The target is a lipid/polyisoprenoid-binding YceI-like domain-containing protein from an Acidobacteriota bacterium.

Target sequence: MKRETAFIAAVAIAAALPACEYFDKGPTTPAASPRPGTAALSIAVAPDPLKILWVCPVADTYCYGSLDSTVTVTETAGVGGRVDNVDFTVRDALLGIELTTLHLSSEDIKAKAGTNRIEAMGKLAVRPIVEGYPVKKDIPRPSLNIDISVQVTDDKGNVVKQTKRVPVA

Starting nanobody binder, numbered sequentially like the target: QVQLVETGGGLVQPGGSLRLSCTASGFRFRIHVMTWYRQAPGKQRELVAVISSSGSETNYTDSVRGRFTISRDNTKNMVYLQMNSLKPEDTAVYYCNVLYGDSWGQGTQVTVSS

The predicted pose of the binder on its target:
Amino acid sequence: MKRETAFIAAVAIAAALPACEYFDKGPTTPAASPRPGTAALSIAVAPDPLKILWVCPVADTYCYGSLDSTVTVTETAGVGGRVDNVDFTVRDALLGIELTTLHLSSEDIKAKAGTNRIEAMGKLAVRPIVEGYPVKKDIPRPSLNIDISVQVTDDKGNVVKQTKRVPVA
Amino acid sequence: QVQLVETGGGLVQPGGSLRLSCTASGFRFRIHVMTWYRQAPGKQRELVAVISSSGSETNYTDSVRGRFTISRDNTKNMVYLQMNSLKPEDTAVYYCNVLYGDSWGQGTQVTVSS
């Protein structure tokens, strides 16, 4: 399955905001104020911009870049949930092409962070190490971006996604 | 050491098709973004197509978009370029490489001529 127009791999946020389950919504008379019923996520990365560590083995014609960062997800609407996955996509900033993706499943997150839950108004931090993208030793290092995508199924059953693009210095 | 062997070129009439193959060795193929370049006589080598390491994303230069398809087989360490609706301006030596690589194979000649 090839995406021939894949200059951009941005993950669209598909939010569902049920204010009430099966009734509500007077069709002609506005009466109800919306209530927050869906988790809201923000993503912080340290360091920002990210610093890449290049390893250049003597017996190899390539250097390999790695990123060691702390990614903190904060819930800001008062609805907790289970973190379904966190994806880290390293992109060539010029060509827009994915160079590599680290996918952390809910189980990976629990193993790394001690929990796969983000509590209402709480935080969850993971420290991914993304490595292995080769660049020839004798050429300039490419300009890179990291797309960080987080999906949460909140305690009201909504699937919430948030994506942050972070440049690499 | 990196080795790249391009095959599948030939002489074809305008509107014809060719499939180029690239056999790669000497490096961890499956983690590299792979590319096809071409070089026409008297011109600089130009990027034609790029494919992500998993094969999930591709990109093309505008002159070939919709006519050429890059693909890869990570179990065989191979990259392919399917070229359809060939035009005389597609005449060139075609090379595969890793993205940002500068170790080149011999390339394979594609000639589109009536």

All structures and binding effects described here are computed predictions, not experimental findings.

The first trial puts tyrosine in place of Leu99 and phenylalanine in place of Gly101, both in the binder's CDR3 loop. The change is predicted to hurt binding. Tyr99 rests against target Leu95 as the leucine does, and Phe101 lies against target Lys136, which the glycine only grazes. However, the binder shifts, gaining hydrogen bonds to target Tyr62 and Tyr64 while its His32 leaves target Pro134. The contacts give no clear cause, and the starting design remains the baseline.

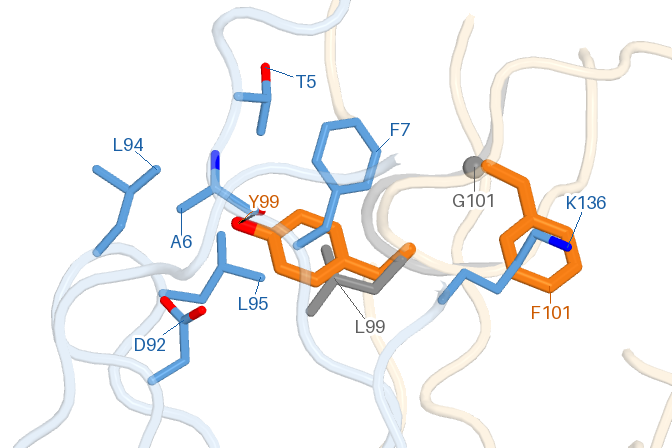
Tyr99 and Phe101 near target Leu95 and Lys136, with old side chains in gray, new ones in orange and target residues in blue. Throughout, dashed lines are the polar contacts of just the one model drawn; the text goes by what most predictions agree on, which may be fewer bonds.

The second trial puts phenylalanine in place of His32 in CDR1 and aspartate in place of Leu99. All told, this variant is expected to bind far more weakly. In the baseline, His32 sits against target Tyr62 and Pro134, and binder Leu99 against target Leu95; the variant has no reliable bound arrangement. A charge beside a leucine is plausibly costly, although the two effects cannot be separated.

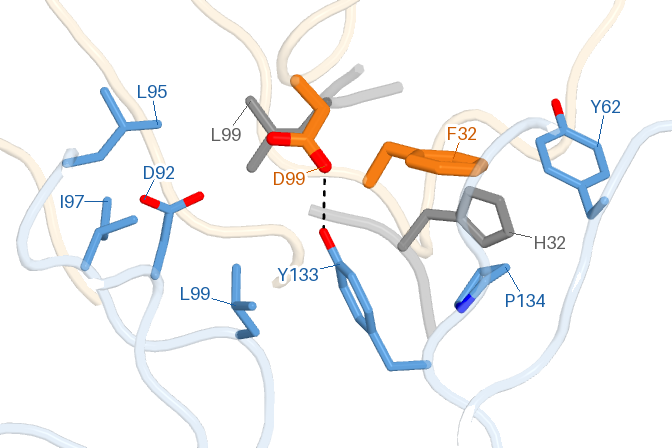
Phe32 and Asp99 with target Tyr62, Leu95 and Pro134.

With leucine in place of Ser52 and glycine in place of Asn59, both in CDR2, modelled binding appears greatly diminished. Baseline Ser52 touches target Ile97, and Asn59 hydrogen-bonds to the backbone of target Leu95. The variant cannot be placed with confidence. Glycine has no side chain to make that bond, and leucine may be a poor fit at position 52.

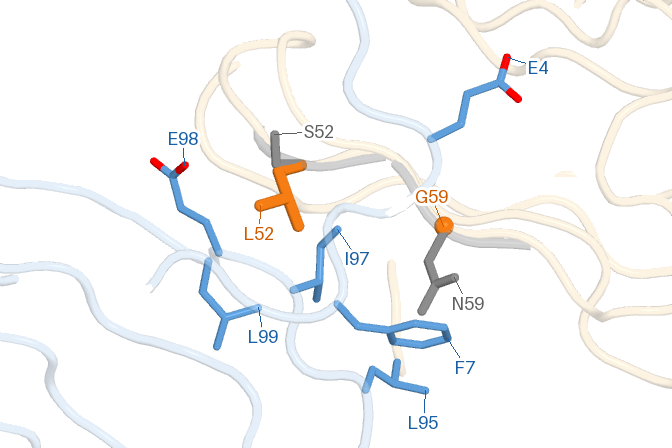
Leu52 and Gly59, laid onto the baseline pose, with target Leu95, Ile97 and Glu98.

Should the binder carry phenylalanine in place of Ile31 in CDR1 and proline in place of Tyr100 in CDR3, its predicted affinity will fall sharply. Ile31 only brushes the target, whereas Tyr100 hydrogen-bonds to target Asp92 and lies against Ile139 and Pro142. No dependable complex emerges. Proline offers neither the hydroxyl nor the broad aromatic face, making it the likelier cause.

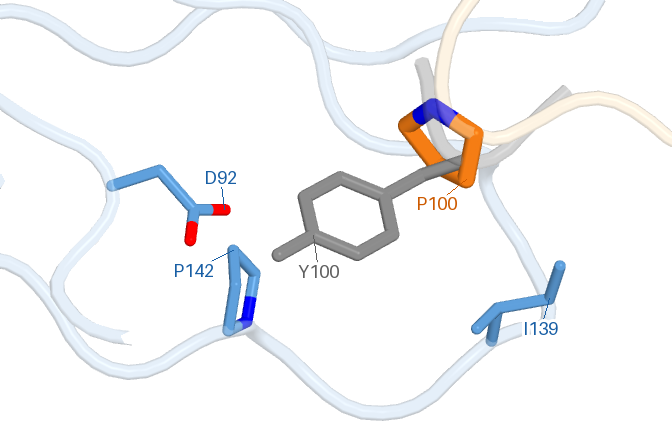
Proline in place of Tyr100, with target Asp92, Ile139 and Pro142.

The next trial puts methionine in place of Val33 in CDR1 and tryptophan in place of Ser56 in CDR2. The change hurts predicted binding badly. Baseline Val33 meets target Leu99, and Ser56 hydrogen-bonds to target Glu98. Both replacements are larger and might crowd this target strand, but the variant's position is too uncertain to tell.

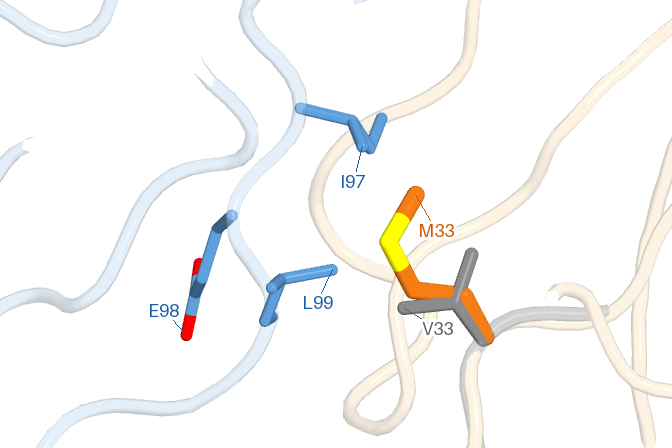
Methionine in place of Val33, laid onto the baseline pose, with target Ile97, Glu98 and Leu99.

The variant with glycine in place of Ser52 and arginine in place of Tyr100 is computed to bind much more weakly. It too lacks a trustworthy pose. Glycine removes the side chain touching target Ile97. Arginine could in principle pair with target Asp92, but may be a poor substitute for the tyrosine ring against nonpolar Ile139 and Pro142.

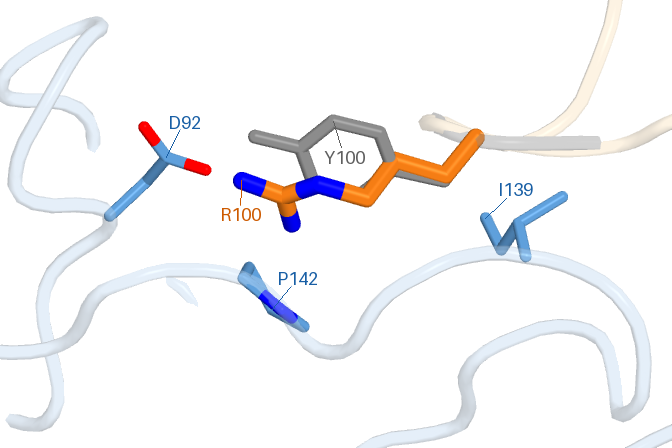
Arginine in place of Tyr100, laid onto the baseline pose, with target Asp92, Ile139 and Pro142.

In the presence of phenylalanine in place of Gly55 in CDR2, predicted binding appears diminished. The glycine skims target Lys2, while the new ring finds no lasting partner. The binder moves, and its Ser54 gains a hydrogen bond to target Glu98. Glycine permits backbone angles that other residues disfavor, so the cost may lie in loop shape. The starting design is still the baseline.

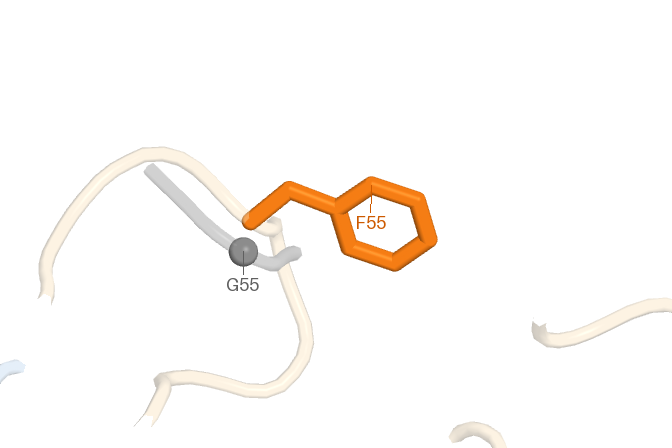
Phenylalanine in place of Gly55, with no target residue close enough to be drawn.

Given asparagine in place of Ser52 and threonine in place of Gly101, the binder's affinity is expected to rise. Asn52 keeps the contact with target Ile97 and adds a hydrogen bond to Glu98, a natural partner for an amide. Thr101 settles against target Tyr62, and in the shifted pose binder Tyr100 forms a backbone-to-backbone hydrogen bond with target Lys136. Either substitution could be responsible, and both enter the baseline.

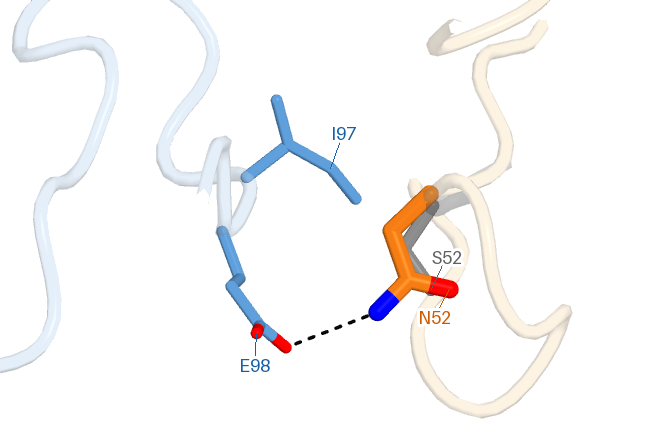
Asparagine in place of Ser52 beside target Ile97 and Glu98, with the old binder laid onto the new pose.

Proline in place of Glu57 in CDR2, together with glutamate in place of Val98 in CDR3, hurts binding in the model. Glu57 forms a salt bridge with target Arg91 and a hydrogen bond to the backbone of target Glu98; proline loses both. The binder's new glutamate reaches target Tyr62 and pairs with Lys136, but the pose moves, pulling binder Val33 off target Tyr133 and binder Asn52 off target Ile97. The new contacts apparently fail to repay these losses.

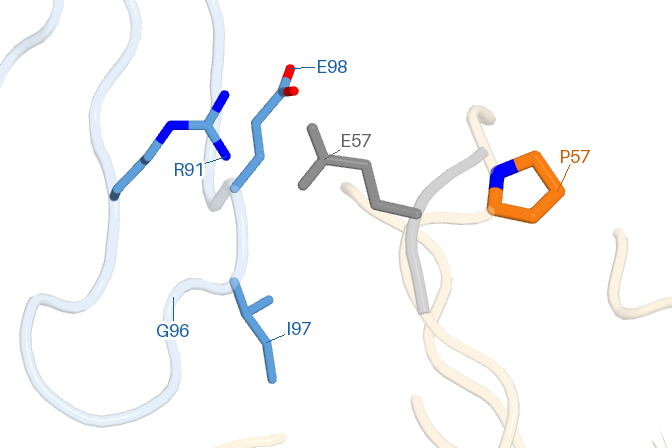
Proline in place of Glu57, with target Arg91, Ile97 and Glu98.

The following trial puts serine in place of Asn59 and proline in place of Asp102 in CDR3. Overall, the variant is predicted to bind more strongly. Ser59 preserves the hydrogen bond to the backbone of target Leu95. Where Asp102 hardly reaches target Lys136, the proline ring nestles against both Lys136 and Ile139, and it may also stiffen the loop. The binder shifts, bringing its Thr101 onto target Pro134 while giving up contacts with target Tyr133. The pair is carried forward as the new baseline.

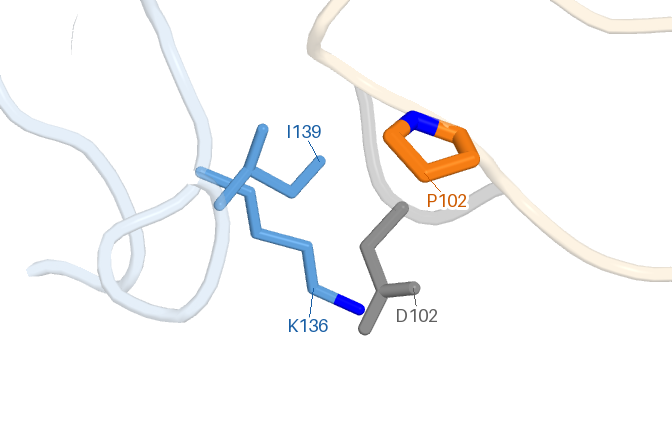
Proline in place of Asp102 beside target Lys136 and Ile139, with the old binder laid onto the new pose.

With asparagine in place of Glu57, computed binding appears severely diminished. Asparagine still touches target Ile97 and bonds to the backbone of Glu98, but cannot form the salt bridge with Arg91. Binder Ser59 also loses its bond to target Leu95, and binder Pro102 leaves target Lys136. This single substitution suggests that pairing with Arg91 outweighs any repulsion between binder Glu57 and nearby target Glu98.

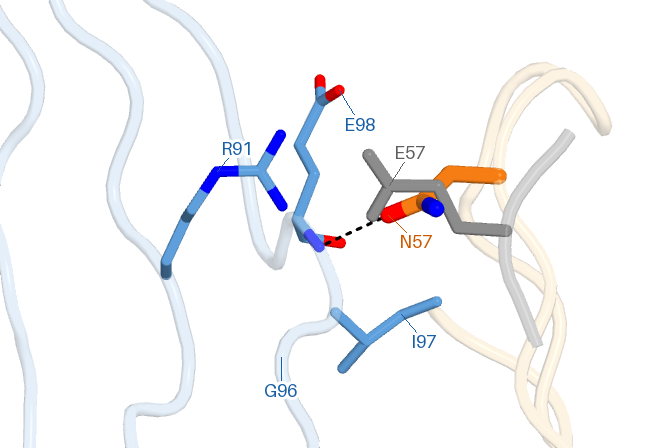
Asparagine in place of Glu57, with target Arg91, Ile97 and Glu98.

Should the binder carry glycine in place of Thr101 and aspartate in place of Pro102, its modelled affinity will drop steeply. These are the starting residues. Glycine forfeits the contacts with target Tyr62 and Pro134. Aspartate forms a salt bridge with target Lys136, but leaves Ile139 and sits near the like-charged target Asp138. As the pose shifts, binder Tyr100 loses its backbone bond to target Lys136. Close packing seems to serve this region better than an added charge.

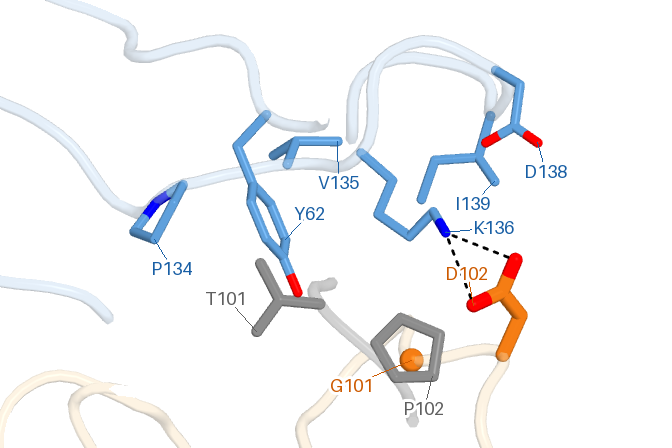
Gly101 and Asp102 with target Tyr62, Pro134, Lys136, Asp138 and Ile139.

Valine in place of Ser56, combined with threonine in place of Ser59, is about neutral for predicted binding. In this baseline, position 56 makes no persistent contact with either side chain. Thr59 trades the hydrogen bond to the backbone of target Leu95 for packing against that residue, perhaps an even exchange. The baseline keeps both serines.

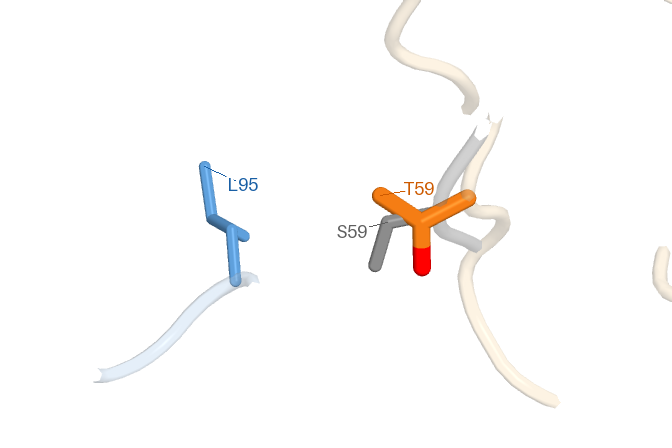
Threonine in place of Ser59, with target Leu95.

The variant with phenylalanine in place of Leu99 and glycine in place of Tyr100 is expected to bind far more weakly. In the baseline, binder Leu99 covers target Leu95, while Tyr100 bonds to target Asp92 and Lys136 and lies against Val135, Ile139 and Pro142. The variant yields no credible complex. Removing so well-connected a side chain probably matters, although the phenylalanine may contribute.

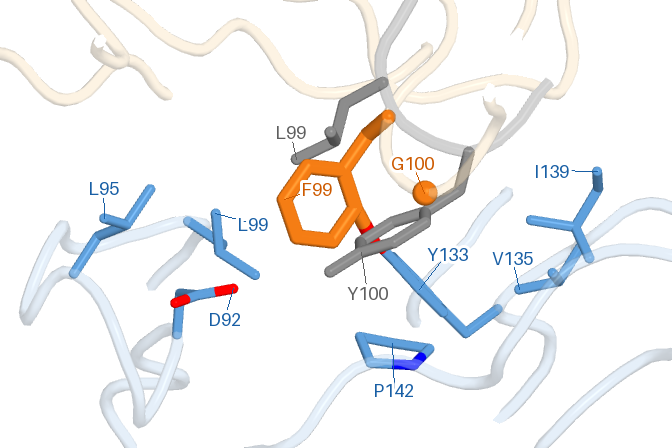
Phe99 and Gly100 with target Asp92, Leu95, Val135, Ile139 and Pro142.

In the presence of methionine in place of Ile31 and phenylalanine in place of Val50 in CDR2, predicted binding appears much diminished. Met31 only skims the target. Phe50 touches target Leu95 as well as Ile97, the valine's partner, but the binder shifts, and its Ser59 and framework Leu47 lose their hold on Leu95. Contacts with target Tyr133 return without rescuing the design. The large ring may be displacing its neighbors.

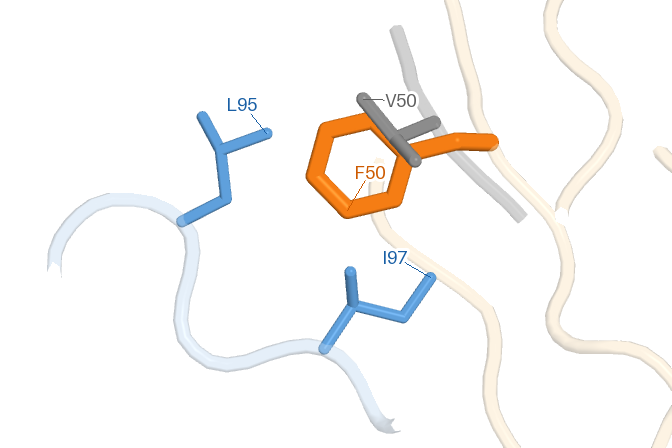
Phenylalanine in place of Val50, with target Leu95 and Ile97.

With tryptophan in place of His32, the binder's predicted affinity rises. The histidine has no stable contact in this baseline, whereas the larger indole lies against target Tyr133 and Pro134, whose rings suit an aromatic partner. Binder Val33 and Leu99 regain backbone hydrogen bonds to target Tyr133, and binder Tyr100 meets that residue while leaving target Ile139. Made alone, this substitution earns the credit, and it is kept.

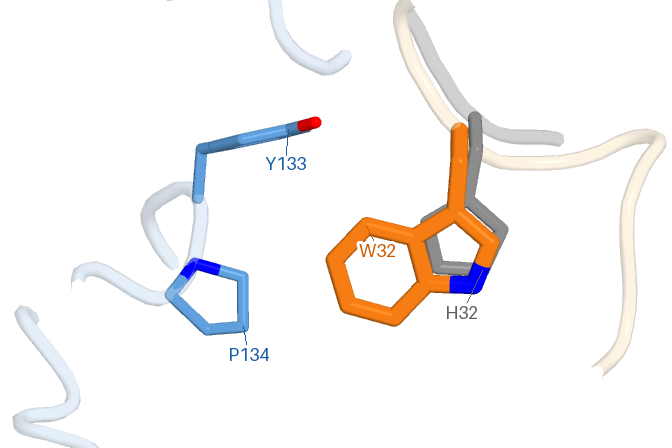
Tryptophan in place of His32, with target Tyr133 and Pro134.

The resulting design is the best overall, with a confidently modelled interface and far stronger predicted binding than the starting nanobody. It carries Trp32, Asn52, Ser59, Thr101 and Pro102.

Final sequence: QVQLVETGGGLVQPGGSLRLSCTASGFRFRIWVMTWYRQAPGKQRELVAVINSSGSETSYTDSVRGRFTISRDNTKNMVYLQMNSLKPEDTAVYYCNVLYTPSWGQGTQVTVSS

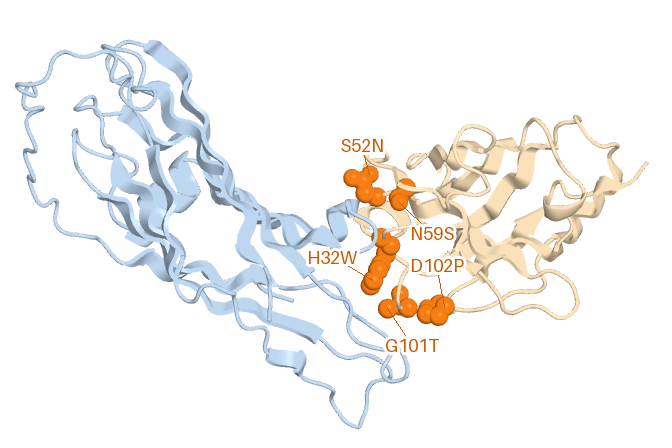
The whole final complex, with the target pale blue, the binder pale orange and side chains that differ from the start as orange spheres.

The predictions favor a binder that holds two stretches of this target. Along the stretch from target Arg91 to Leu99, they favor a negative charge at binder position 57 to meet Arg91, an amide at 52 to bond with Glu98, and a small hydroxyl-bearing residue at 59 beside Leu95. Aliphatic side chains at binder positions 33, 47, 50 and 99 cover target Leu95, Ile97 and Leu99.

Along the loop from target Tyr133 to Pro142, they favor tryptophan at binder position 32 and compact, uncharged residues at 101 and 102, here threonine and proline. Binder Tyr100 links the two stretches, lying against this loop while bonding to target Asp92.

The predictions argue most directly against removing the charge at binder position 57 or putting a bulky ring in place of Gly55. On the weaker evidence of paired substitutions, they also discourage replacing Tyr100, enlarging Val33 or Val50, and placing a charge or an aromatic ring at binder position 99. An added contact is favored only when the existing network can accommodate it.